Interviewer: What surface does the binder cover?

Designer: A stretch of helices and loops on a GST N-terminal domain-containing protein from Euphyllophyta, mixing hydrophobic and charged side chains. The structures and binding effects here, however plausible, are computed rather than measured.

Interviewer: The target sequence is: MAAAAGLASSAKETLPPALGSTSQPPPVFDGTTSLYICYFCPFAQRAWVTRNFKGLQDKIKLVAIDLQDKPAWYKEKVYPQGTVPSLEHNNEIVGESLDLIKYIDSNFDGPALLPGDAAKRQVADELIAYANAFTKALYSPLISHAEVSDEVVAALDKLEVALSKFNDGPFFLGQISLVDIAYVTILERVQIYYSHLRSYEITKGRPNLEKFIEEMNKIDAYTQTKNDPLFLLDLAKNHLKIA

The starting 72-residue minibinder is: MFKNIEELYEAMQDKFAIFGYQVQPDDIEELLLFLKPLYRVATRGMPPEERREAWRHMDELVDEAIEEVRRR

What does Q13R/I18L do in the binder's first helix?

Designer: It is predicted to stabilize the complex, giving a credible pose where the start has none. R13 hydrogen-bonds to the backbone of target Q81 and rests on T83, despite the like charge of nearby K70. L18 nestles against target F40, L67 and Q68, a largely nonpolar patch suited to leucine. Either substitution could be responsible, and both enter the reference, our best design so far.

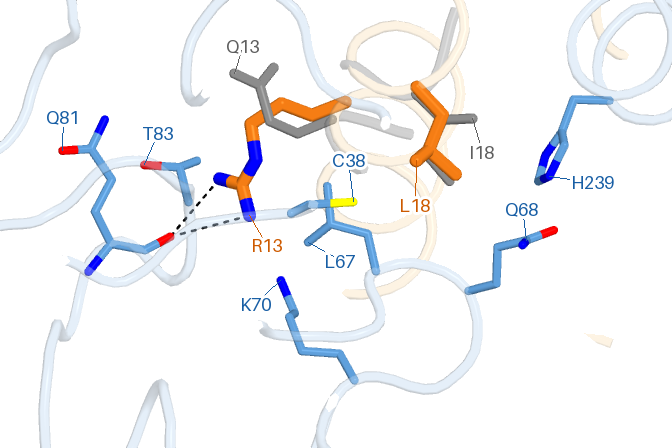
Q13R/I18L near target L67, Q68 and Q81, with old side chains gray, new ones orange and target residues blue. Dashes in these pictures mark polar contacts in a single prediction; only those that persist from model to model count as bonds in the text.

Interviewer: And L18V/G20W?

Designer: Predicted binding is greatly reduced, with no reliable pose. Valine may fall short of leucine's patch. Binder G20, in the loop after the first helix, grazes target P42, F43, T135, Y139 and I186, where tryptophan probably lacks room.

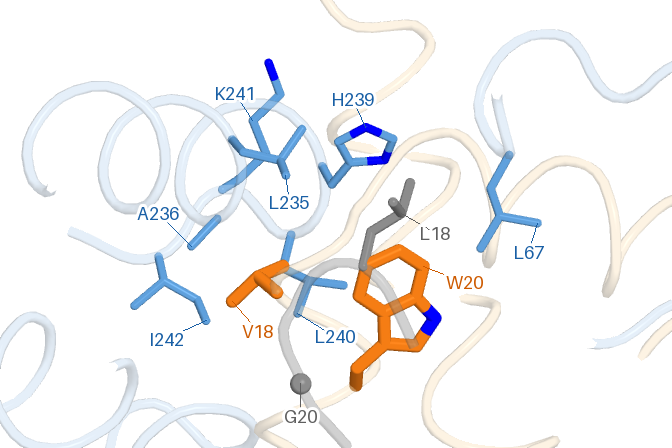
L18V/G20W with target L67, H239 and L240.

Interviewer: What about G20E/F34T?

Designer: It underperforms badly in silico and finds no clear placement. Glutamate brings charge to glycine's mostly nonpolar surroundings, while threonine removes the second-helix ring lying against target I143.

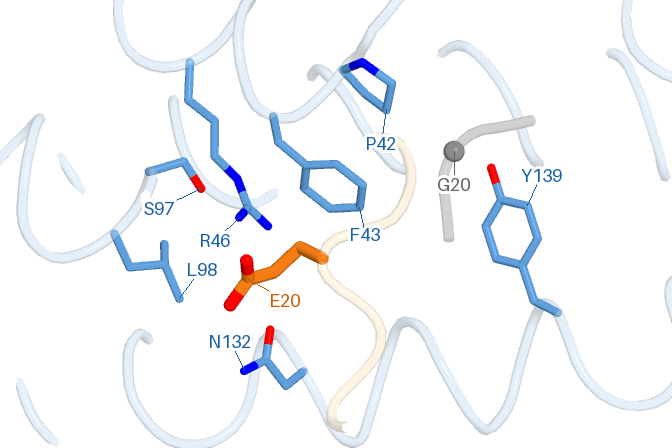
G20E near target P42, F43 and Y139.

Interviewer: How does Y21I/D27A fare?

Designer: The modelled interaction gets much weaker, and the pose becomes uncertain. The binder's loop residue Y21 spreads over target T135, K136, Y139 and I143, which isoleucine may not span. In the second helix, alanine cannot keep D27's salt bridge with target K136.

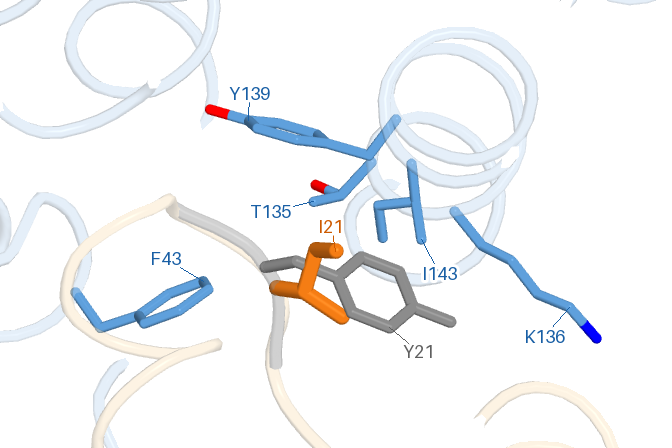
Y21I beside target K136, Y139 and I143.

Interviewer: And G20T/Y21D, both in the loop?

Designer: They are predicted to destabilize the complex severely, leaving no dependable pose. Threonine may crowd or stiffen the turn, and aspartate lacks tyrosine's broad packing face.

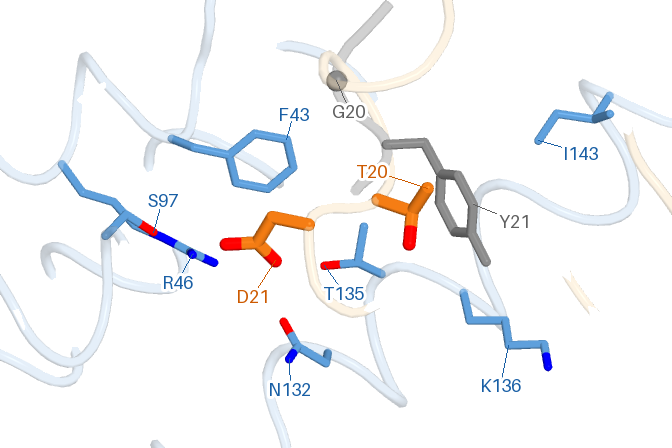
G20T/Y21D with target F43, T135 and K136.

Interviewer: What happens with D14I/D26E?

Designer: Predicted binding falls sharply, and placement is unresolved. Isoleucine removes the salt bridge from the binder's first helix to target K70. That seems costlier than lengthening binder D26, which only brushes target K136, but the two aren't separated.

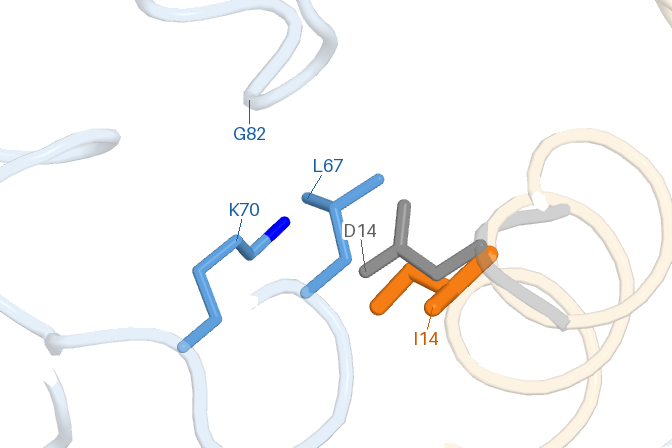
D14I near target L67, K70 and G82.

Interviewer: How about E10I/G20E?

Designer: This variant heavily underperforms in silico, without a trustworthy pose. The first helix loses E10's salt bridge with target K75, and glutamate again occupies glycine's apparently tight spot.

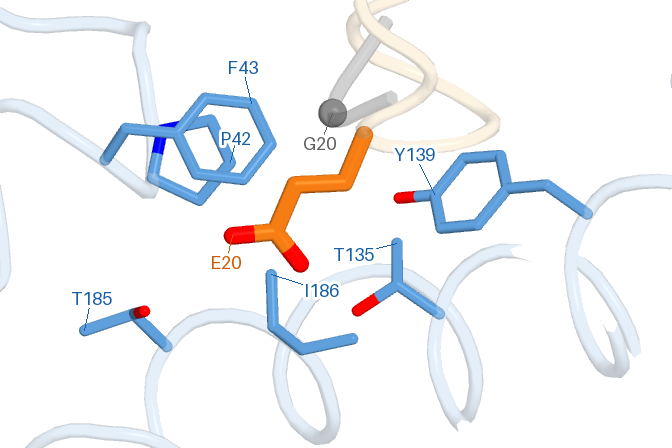
G20E with target P42, Y139 and I186.

Interviewer: What do F34Y/A42R do in the second helix?

Designer: The modelled interaction gets stronger, and both join the reference. Y34 keeps phenylalanine's contact with target I143, and neither A42 nor R42 touches the target consistently, so local contacts don't explain the gain. Elsewhere, binder K15 gains a hydrogen bond to the backbone of target L240. Binder L18 picks up L240 as F19 and L38 release it, and binder F16 meets target I242.

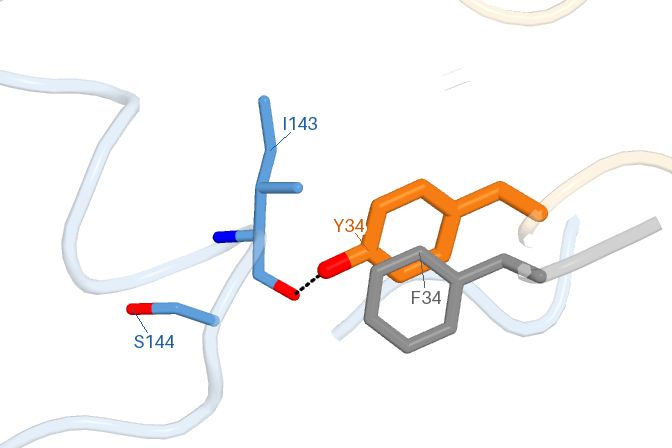
F34Y beside target I143 and S144.

Interviewer: And E6Q/Y21V?

Designer: Predicted binding is much reduced, with no convincing pose. Binder E6, in the first helix, hardly reaches target K75. Losing Y21's ring against target K136, Y139 and I143 therefore seems the likelier cause.

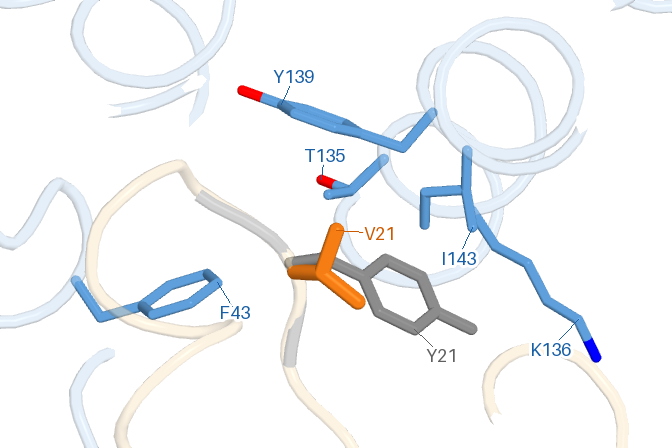
Y21V near target K136, Y139 and I143.

Interviewer: What comes of L18Q/F19M?

Designer: The pair is predicted to destabilize the complex strongly, and the pose is lost. Glutamine makes a hydrophobic contact polar. Binder F19, late in the first helix, sits among target Y139, L142, I143, Y193, A236, I242 and A243, its backbone hydrogen-bonding to both tyrosines. Flexible methionine may fill that pocket less well than a flat ring.

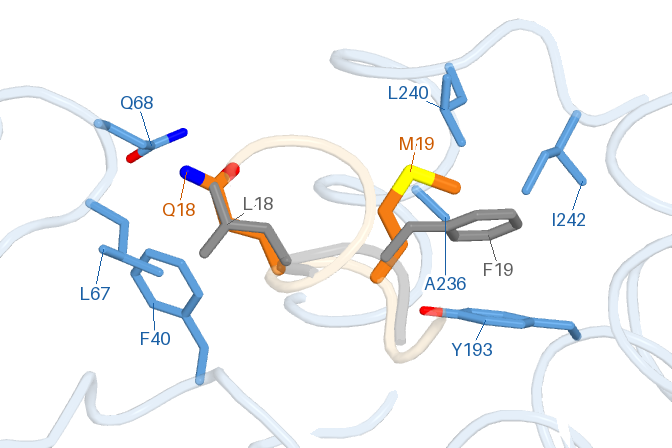
L18Q/F19M with target F40, L67 and Y193.

Interviewer: How does Y21E/Y34F compare?

Designer: It underperforms by a wide margin in silico, with no settled pose. Glutamate might pair with target K136, but cannot reproduce Y21's aromatic packing. F34 should still reach target I143, though the missing hydroxyl could matter.

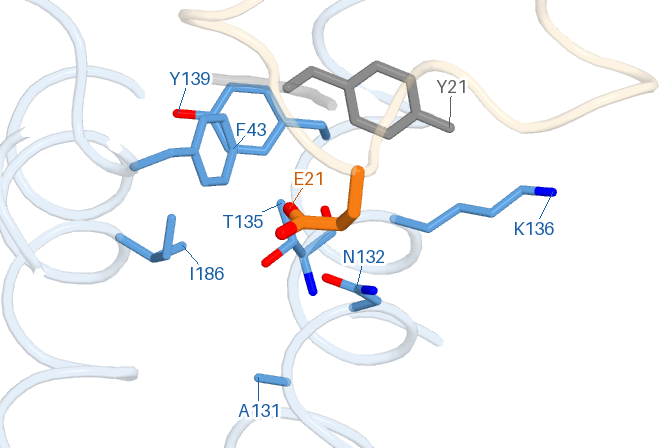
Y21E near target T135, K136 and Y139.

Interviewer: And R13D/Y34F?

Designer: The modelled interaction weakens drastically, and no firm placement emerges. Aspartate would remove the repulsion with target K70, yet it cannot donate arginine's hydrogen bond to the Q81 backbone. Y34F again clouds the attribution.

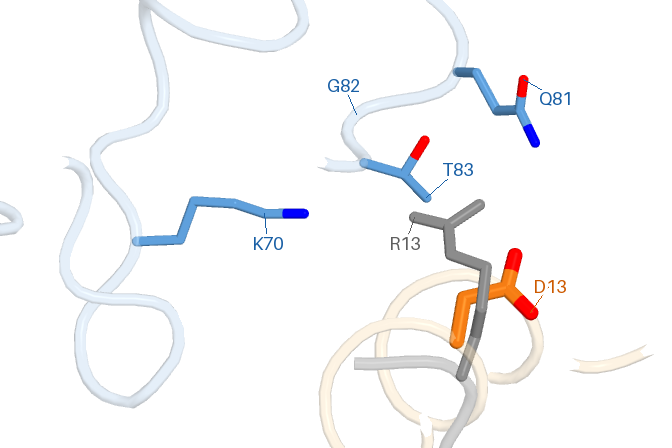
R13D with target K70, Q81 and T83.

Interviewer: What about L18V/G20H?

Designer: Predicted binding drops steeply, and the pose is unreliable. Valine shortens the side chain touching target F40, L67, Q68 and L240. Histidine, like every replacement tried for G20, adds bulk and restricts the backbone.

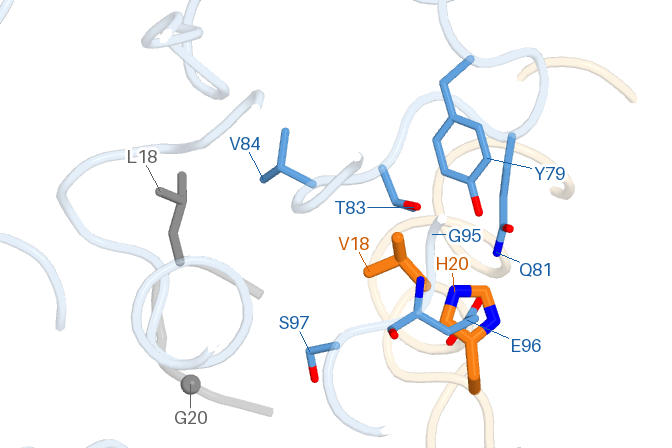
L18V/G20H with target T83, V84 and E96.

Interviewer: What does D14I/F19L do?

Designer: It is predicted to destabilize the complex greatly, leaving the pose undetermined. The salt bridge to target K70 is forfeited, and leucine, although hydrophobic, may underfill F19's pocket.

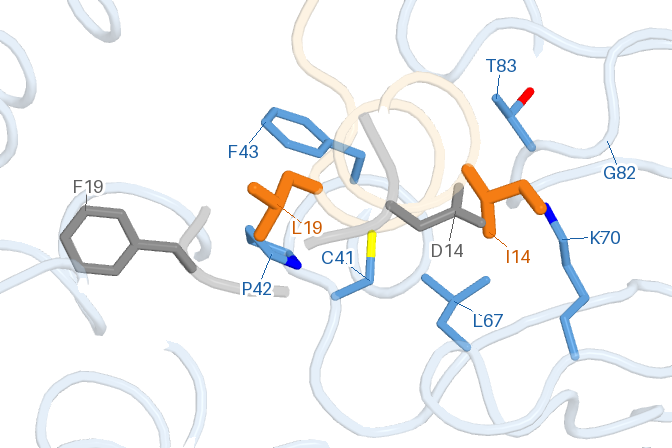
D14I/F19L with target F43, L67 and K70.

Interviewer: And E6G/F19Q?

Designer: In silico it underperforms severely, with no credible pose. Glycine may loosen the first helix, while glutamine offers a polar amide to the pocket around target L142 and I143.

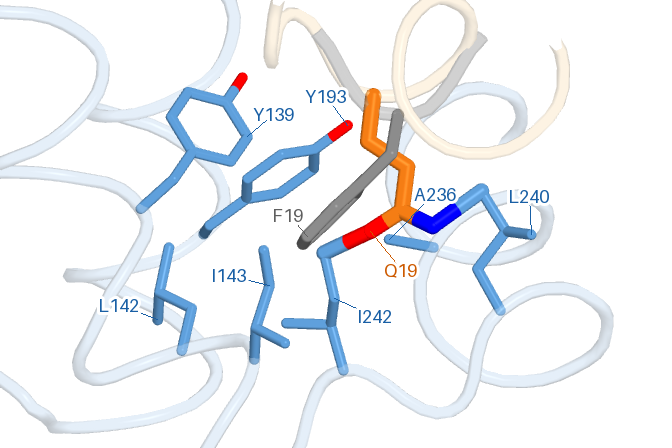
F19Q among target Y139, L142 and Y193.

Interviewer: How does A17Q/F19L fare?

Designer: The modelled interaction gets far weaker and lacks a definite pose. Binder A17, in the first helix, skims target C41, P42 and F43, so glutamine may be too large. F19's ring is also gone.

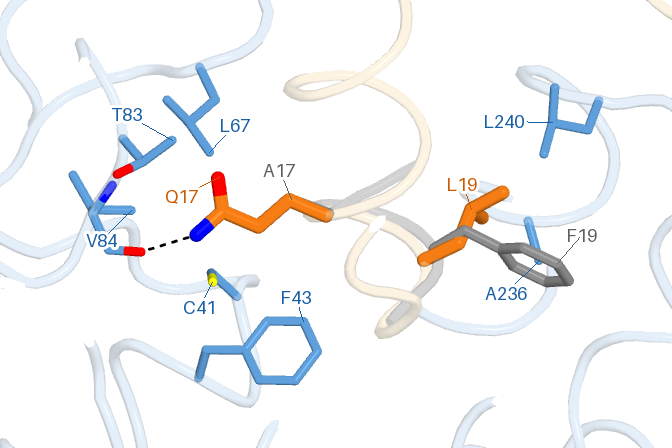
A17Q/F19L with target C41, F43 and L240.

Interviewer: What about K15S/P37A?

Designer: Predicted binding is greatly improved, and both are carried forward. In the first helix, K15 lay against target L240 and I242 and bonded to the L240 backbone; the smaller S15 hydrogen-bonds to target H239 instead. Binder F16 shifts from I242 to L240, and L18 gains target L235 and H239. Binder R13 leaves target T83 and the repelling K70. Position 37 makes no lasting target contact either way, but replacing proline may steady the second helix. Their separate contributions are unknown.

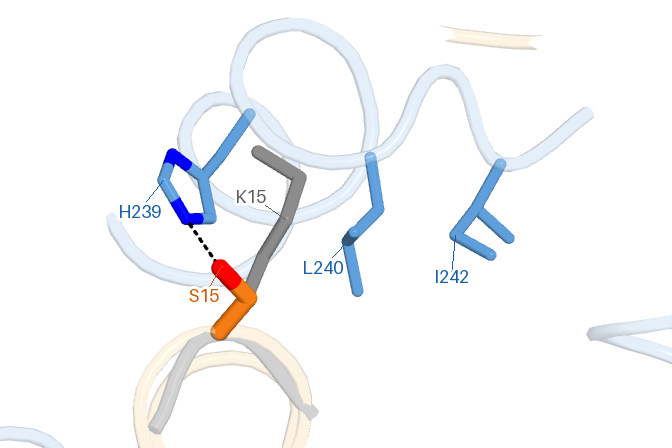
K15S beside target H239, L240 and I242.

Interviewer: Which design is best overall?

Designer: The one carrying Q13R/K15S/I18L/F34Y/P37A/A42R, which far outperforms the start in silico and has a confidently predicted interface. In it, binder Y34 hydrogen-bonds to target H145 and the L240 backbone, and R42 to the backbones of target N238 and H239.

Its sequence is: MFKNIEELYEAMRDSFALFGYQVQPDDIEELLLYLKALYRVRTRGMPPEERREAWRHMDELVDEAIEEVRRR

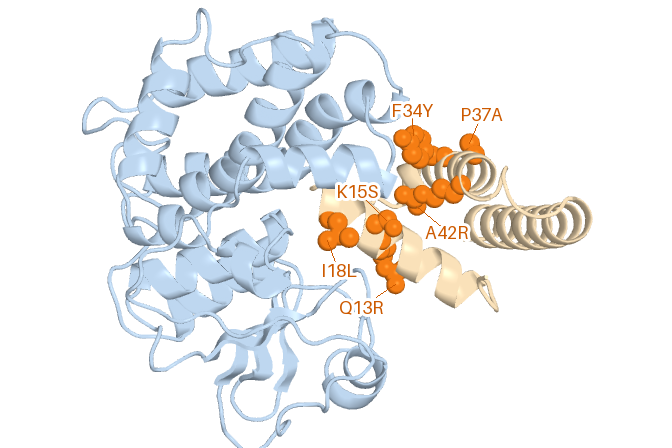
The final complex, with the target pale blue, the binder pale orange and side chains that differ from the start as orange spheres.

Interviewer: So what does this target want from a binder?

Designer: The predictions favor a hydrophobic center, with binder L18 against target F40 and L67, F19 in the pocket by Y139 and Y193, and Y21 and Y34 against I143. They favor glycine at binder position 20 and probably a small residue at 17. Around that, binder acids at 10, 14, 26 and 27 meet target K75, K70 and K136, while R13, S15, Q22 and R42 supply hydrogen bonds. Alanine at 37 accompanies the best result.

They disfavor shrinking or polarizing L18, losing the rings at 19 and 21, replacing G20 or Y34, and removing the salt bridges. Since every variant pairs two substitutions, each preference remains an inference.